A leucine on one of the target's helices sits in the middle of this site, surrounded by side chains from the nanobody's framework and loops. The target is a polymerase nucleotidyl transferase domain-containing protein from Micrococcales.

Target sequence: MSTGTVPERRPSDVLRERRQEVLDYLHSQGIKDVRVFGSVARGDDSPSSDIDLLVVTPPKMGLRFARVYRELNELLGVPVDLVDQAGLRSQHRELIKDARPL

Starting nanobody: QVQLQESGGGLVQAGGSLRLSCAASGNLFGIDAMGWYRQAPGKEREFVAGIDRDGDANYADSVKGRFTISRDNAKNTVYLQMNSLKPEDTAVYYCAVLDRGGRLGGRFTAYWGQGTQVTVSS

Computed backbone of the complex, before any changes:
């Protein structure tokens, strides 16, 4: 708890408030199947937690993805990790088993 | 922990050329793509050119045919040859590096340089 009179916002609260903005932006970039995983998806995030997103990127997005990463961090004001679903191996499926649609 | 060493900017007359370079060093998992963005005063940072691990280059429409990006994988260095420069190319040019790897093998991390001023006078 911060020393102020208002509790620090959890990343889950921020993401809920800006859900449509995030989806609109990502869809505008050709990114689809947006899911949240990790502590935000489990409901056990703290104010210091990152937001973990699982996405499907269009082919040959390449360096253009660096801007997406920057824009999401600015929009949400919380560190955002992006994971491309196509890059996941089968042994990593346990790590995203809690993933759910944003 | 990751450092981007940028060089090559400056002042040039319209029609001239400049060559930018950016070397990435530090604790990188595997550079997926490298390249350049630019930002003119009062405008948003925009993509200029990128090159992936396989050497496939991608350009913004405004620079196609005038700019050429290349990569030296042994040095983790990217180069941008800028020919036929126009006043509208004036901007701060930011090196960007997209690192892919981590424990999941699909996690992205983006690194950005401090920026290099390019000024094209008419």
């Amino acid at each position: 708890m911060s020393t102020g009179t208002v509790p620090e916002r959890r990343p889950s609260d921020v993401l809920r408030e800006r859900r449509q903005e995030v989806l609109d932006y990502l869809h505008s970039q050709g990114i689809k199947d947006v899911r949240v995983f990790g502590s935000v998806a489990r409901g056990d995030d703290s104010p210091s937690s990152d937001i973990d997103l699982l996405v499907v990127t269009p082919p040959k997005m390449g360096l253009r993805f660096a801007r997406v990463y920057r824009e999401l961090n600015e929009l949400l004001g919380v560190p955002v990790d992006l994971v491309d679903q196509a890059g996941l191996r089968s042994q990593h499926r346990e790590l995203i088993k809690d993933a759910r649609p944003l | 922990q990751v450092q981007l060493q940028e060089s090559g900017g400056g002042l040039v007359q319209a029609g001239g050329s400049l060559r930018l370079s950016c070397a990435a060093s530090g604790n990188l998992f595997g550079i997926d793509a490298m390249g350049w963005y630019r930002q003119a005063p009062g405008k948003e940072r925009e993509f200029v050119a990128g090159i992936d691990r396989d050497g496939d280059a991608n350009y913004a429409d405004s620079v196609k045919g005038r700019f050429t990006i290349s990569r030296d994988n042994a040095k983790n260095t990217v180069y941008l040859q800028m020919n036929s420069l126009k006043p509208e190319d004036t901007a701060v040019y930011y090196c960007a590096v997209l690192d892919r790897g981590g424990r999941l093998g699909g996690r992205f991390t983006a690194y950005w340089g401090q920026g290099t001023q390019v000024t094209v006078s008419s």

That leucine is target L63, and binder A33, Y37, F47 and A96 close around it. The binder's CDR3 also runs along the target strand D81 to D84 and reaches target H92 and L95. Numbering is sequential along each chain, with no antibody scheme applied. All structures and binding effects here are computed, not measured.

## Round 1: L98F

Following L98F, the target is predicted to be bound less well than by the starting design. Binder L98, in CDR3, rests against target F65. The phenylalanine variant has no reliable modelled pose, so it is only an inference that a rigid ring fits poorly against this helix.

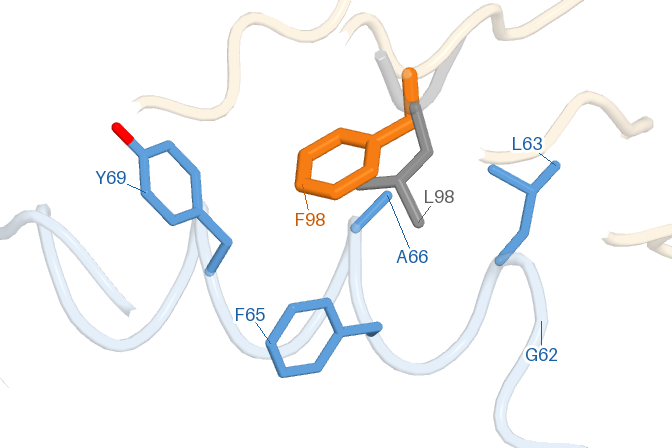
L98F beside target L63, F65 and A66, with the old side chain gray, the new one orange and target residues blue. Dashes in these pictures mark polar contacts in a single prediction; only those that persist from model to model count as bonds in the text.

## Round 2: G50L and G106E

G50L with G106E seems to diminish predicted affinity sharply. Binder G50, in CDR2, grazes target L63, while G106 in CDR3 forms a backbone hydrogen bond with target D84. The variant cannot be placed with confidence. Crowding near L63 or an added negative charge near D84 could be responsible.

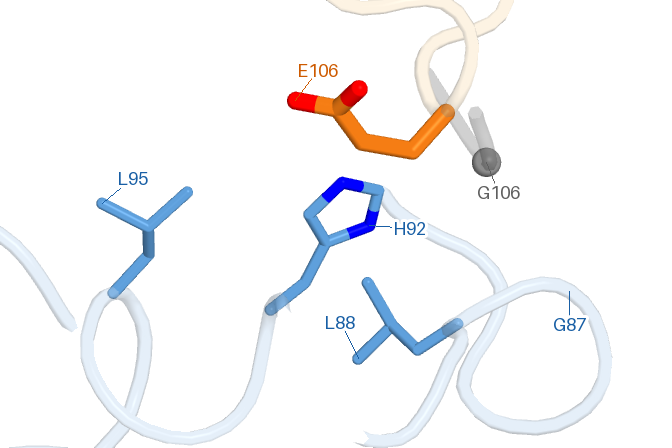
G106E laid onto the earlier pose, near target G87, L88, H92 and L95.

## Round 3: L98M

Put simply, L98M is expected to make this binder stick about as tightly as before. Methionine keeps the contact with target F65 and also reaches L63 and A66. A flexible hydrophobic chain apparently suits the spot, but the wider contact brings no clear gain, so leucine stays.

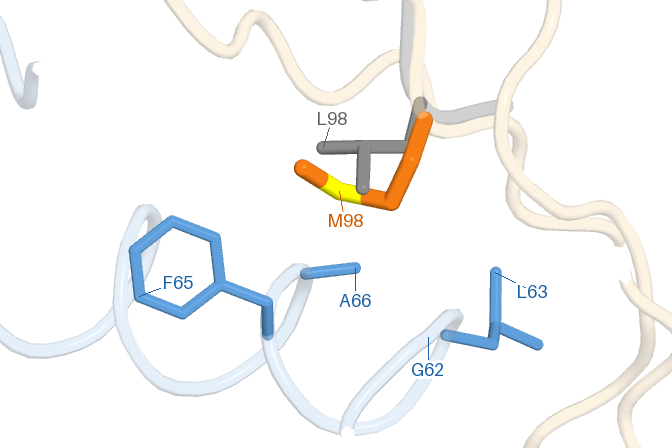
L98M among target G62, L63, F65 and A66.

## Round 4: G35V and L98P

After G35V and L98P, predicted binding is far worse than the working design's. Binder G35, in CDR1, lies at the edge of target L63, and L98 covers target F65. No dependable pose emerges. Valine may lack room, or proline may distort the base of CDR3.

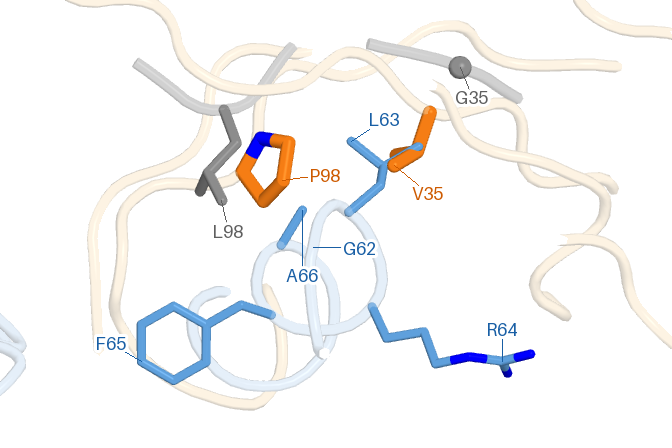
L98P and G35V laid onto the earlier pose, beside target G62 through A66.

## Round 5: A96V and R107Q

A96V with R107Q appears to leave computed affinity intact. Both sit in CDR3. Valine meets target L63 as alanine does, and glutamine trades the salt bridge to target D81 for a hydrogen bond, suggesting the charge pair is dispensable. Neither change is kept.

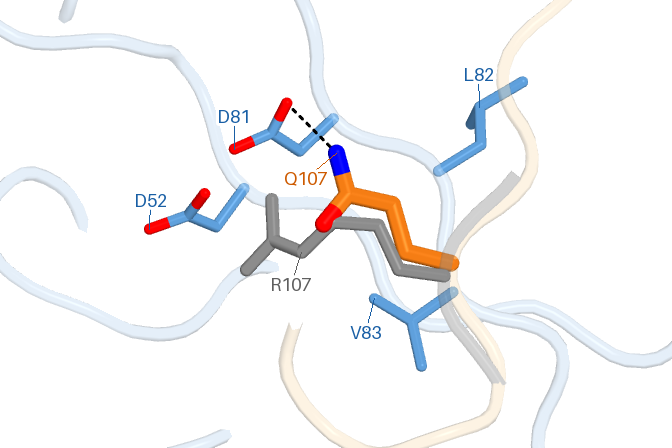
R107Q with target D52, D81, L82 and V83.

## Round 6: R103F and L104I

In short, R103F and L104I leave the modelled grip much as it was. Both CDR3 positions keep their backbone hydrogen bonds to target H92. F103 now leans on target L95, and I104 touches V83, L88 and H92 as well as L95. The extra hydrophobic contact brings no evident benefit, and the working design is unchanged.

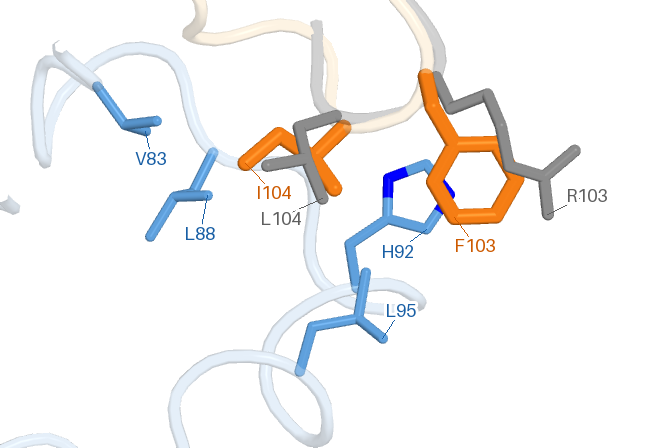
L104I and R103F against target V83, L88, H92 and L95.

## Round 7: L98D and A110S

Following L98D and A110S, the target is predicted to be bound far more weakly. In the working design, these CDR3 residues cover a nonpolar face of the target helix, L98 at F65 and A110 at A66 and Y69. The variant has no trustworthy pose. Burying aspartate's charge is a likely cost, though serine may contribute.

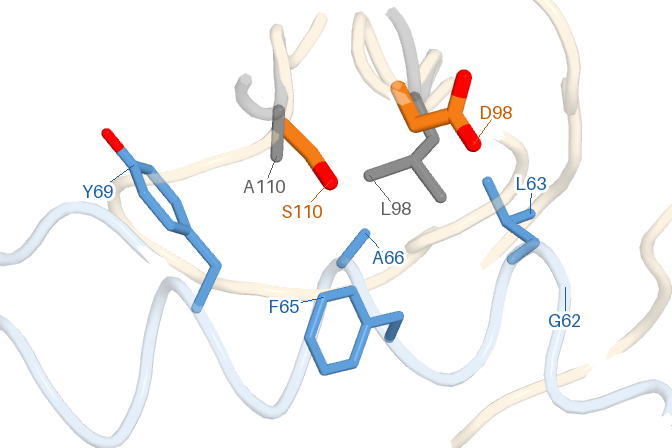
L98D and A110S laid onto the earlier pose, near target F65, A66 and Y69.

## Round 8: D56T and Y59A

D56T with Y59A seems to preserve predicted affinity. In CDR2, threonine gives up the salt bridge to target K60, and position 59 only skims target R64 with either side chain. Binder L98 picks up target A66. This edge of the interface looks forgiving, but the pair is not carried forward.

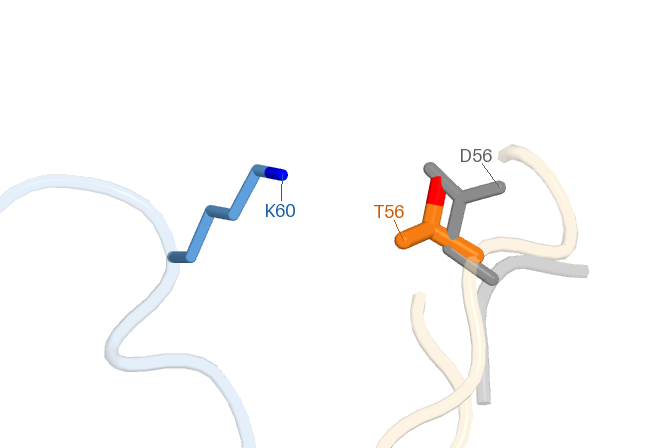
D56T beside target K60.

## Round 9: R103Y and F108I

Put simply, R103Y and F108I make the binder stick more tightly in the prediction, and both enter the working design. Y103 exchanges a backbone hydrogen bond to target H92 for contact with L95. I108 retains phenylalanine's contacts with target F65 and D84 and its backbone bond to L82, while binder L98 gains target A66. Better hydrophobic fit along CDR3 is plausible, but neither change can claim the credit alone.

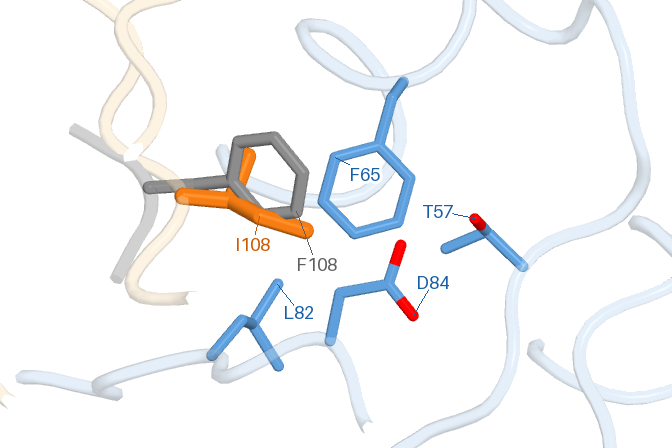
F108I with target T57, F65, L82 and D84.

## Round 10: Y59G and G106R

With Y59G and G106R, the target is expected to be bound about as well as by the working design, which stays. G59 loses a faint contact with target R64. R106 keeps the backbone bond to target D84, hydrogen-bonds to the A86 backbone and lies against L88, but binder L104 loses target F37 and V83. Gains and losses may cancel. Position 106 can evidently hold a large side chain, so bulk there is unlikely to explain round 2.

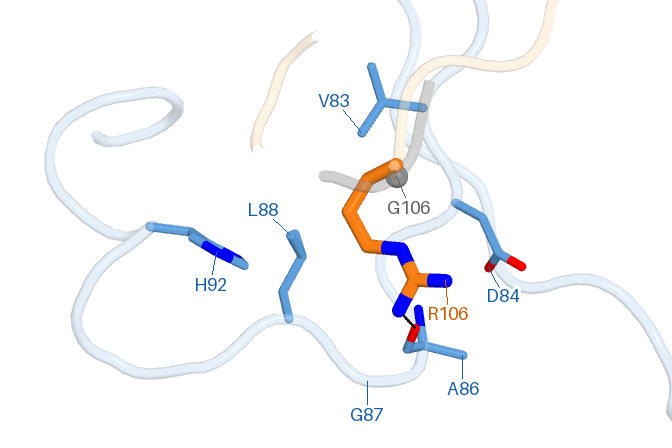
G106R near target D84, A86 and L88.

## Round 11: G105P

G105P seems to enhance predicted affinity and joins the working design. Glycine at this CDR3 position hardly reaches target G87 and H92, whereas proline sits against L88 and H92. Binder L104 loses its backbone hydrogen bond to H92. Since the change comes alone, the gain belongs to proline, probably through added nonpolar contact and a stiffer loop.

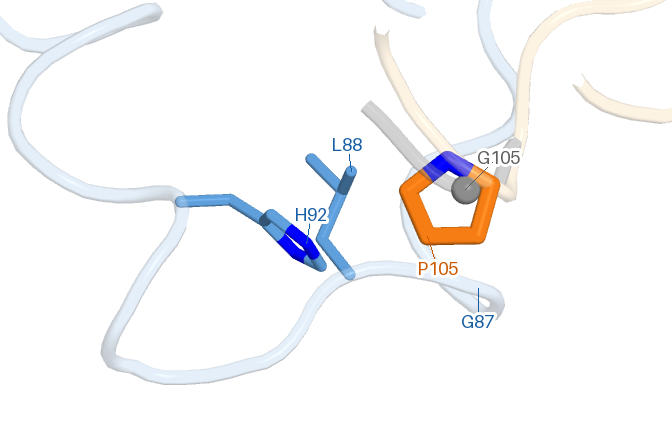
G105P beside target G87, L88 and H92.

## Round 12: V97R and A110P

In plain terms, V97R and A110P make the modelled binder stick far less tightly. Binder V97, in CDR3, has only glancing contact with target L63, while A110 nestles against target A66 and Y69. No convincing pose results. A bulky charge or a constrained backbone might disrupt the base of the loop.

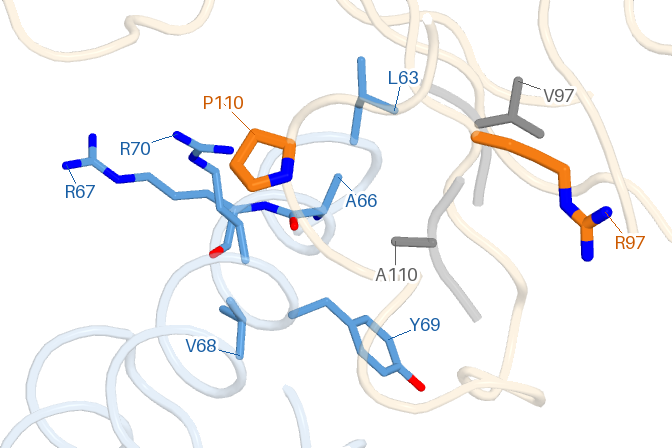
A110P and V97R laid onto the earlier pose, near target L63, A66 and Y69.

## Round 13: G50K and D56E

Following G50K and D56E, computed binding is worse than the working design's. K50 presses on target L63, but binder F47 loses that leucine and binder Y37 loses its hydrogen bond to the target R64 backbone. E56 fails to keep the salt bridge to target K60. New contacts from binder L98 to target G62 and W112 to A66 do not make up the difference. Lysine may be displacing useful framework contacts.

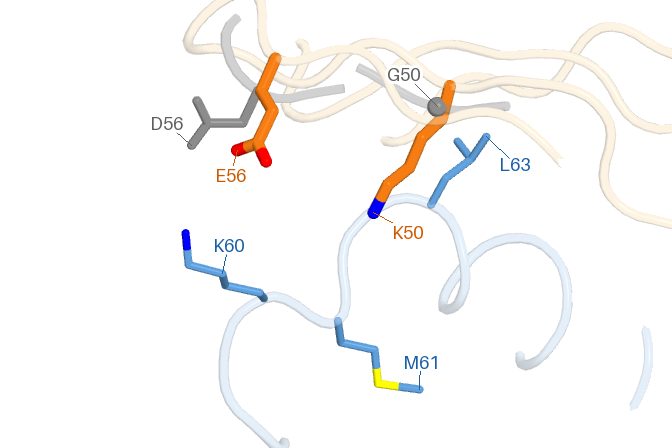
G50K and D56E with target K60, M61 and L63.

## Round 14: R107A

R107A appears to leave predicted affinity intact and is not kept. Alanine loses the salt bridge and packing with target D81 and merely brushes L82 and V83. Binder Y103 gains contact with D81, and I108 with target D84, perhaps compensating. As in round 5, the arginine looks optional.

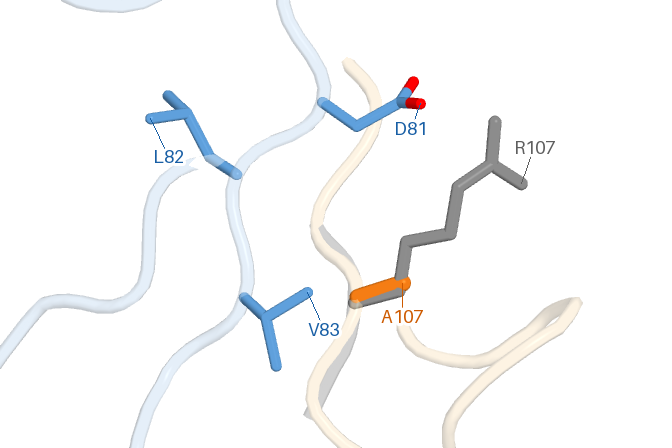
R107A beside target D81, L82 and V83.

## Round 15: D56T and L104V

Put simply, D56T and L104V are predicted to tighten binding, and both are carried forward. T56 drops the salt bridge to target K60, and binder N58 loses a hydrogen bond to target R64. V104 holds target V83, L88 and H92 but releases F37 and L95, while binder Y103 gains target D81. These contacts, mostly losses, do not explain the improvement. Round 8 hints that D56T is neutral, but valine is never tested alone.

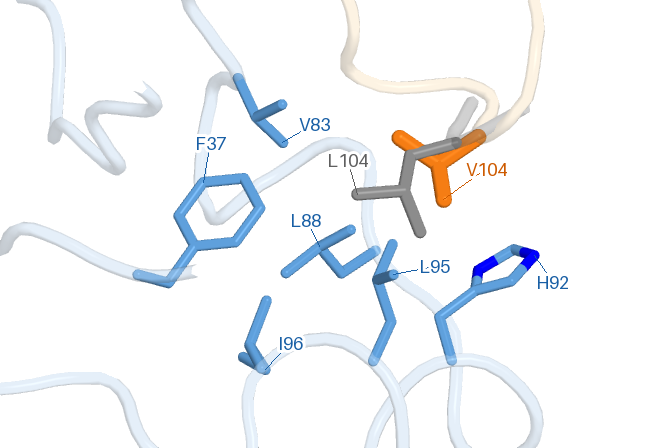
L104V among target F37, V83, L88, H92 and L95.

## Round 16: G50L and I108T

After G50L and I108T, the target is expected to be bound far less well than by the working design. Binder G50 borders target L63, and I108 covers target F65 while pairing with the L82 backbone. The variant has no reliable pose. G50L also features in round 2's large drop, which makes it a suspect, but a smaller, polar threonine against F65 could hurt too.

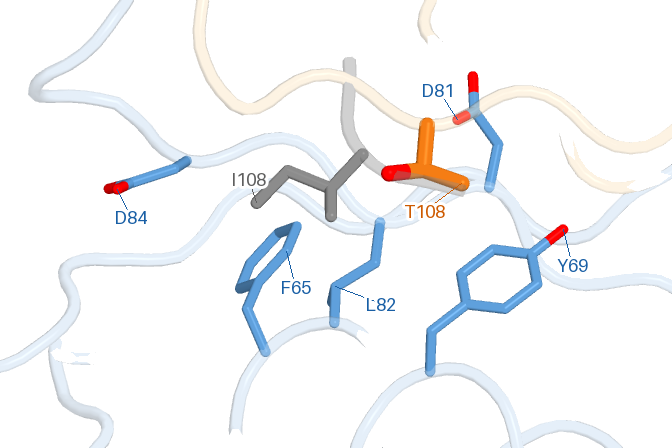
I108T with target F65, Y69, L82 and D84.

## What this target wants

The best design overall comes from round 15 and carries D56T, R103Y, L104V, G105P and F108I. It is predicted to bind far better than the start, with a confidently modelled interface.

Final sequence: QVQLQESGGGLVQAGGSLRLSCAASGNLFGIDAMGWYRQAPGKEREFVAGIDRDGTANYADSVKGRFTISRDNAKNTVYLQMNSLKPEDTAVYYCAVLDRGGYVPGRITAYWGQGTQVTVSS

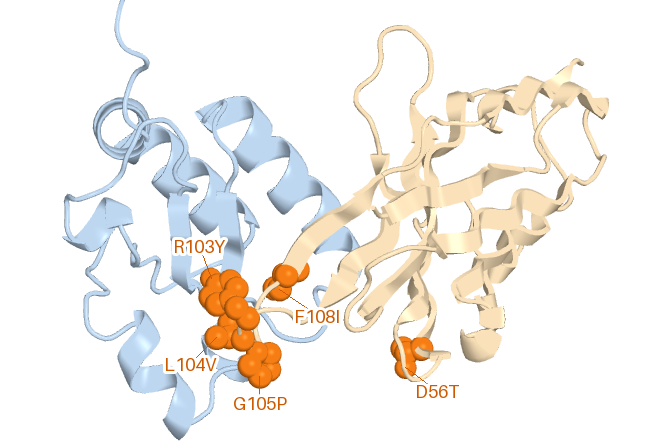
The final complex, with the target pale blue, the binder pale orange and side chains that differ from the start as orange spheres.

The predictions favor a close, nonpolar fit over the target helix. Binder A33, Y37, F47 and A96 enclose target L63, L98 and I108 cover F65, and A110 and W112 lie on A66. Position 98 does best with leucine or methionine.

Along the target strand, the favored design keeps backbone hydrogen bonds from binder 106 and 108 to D84 and L82. Beside them, Y103, V104 and P105 offer aromatic and compact hydrophobic surfaces to target V83, L88, H92 and L95, with proline the only individually isolated gain. The salt bridges from binder 56 and 107 appear expendable.

The predictions disfavor phenylalanine at 98. On weaker evidence from paired changes, they also argue against aspartate or proline at 98, larger residues at G35 and G50, arginine at 97, glutamate at 106, threonine at 108, and serine or proline at 110.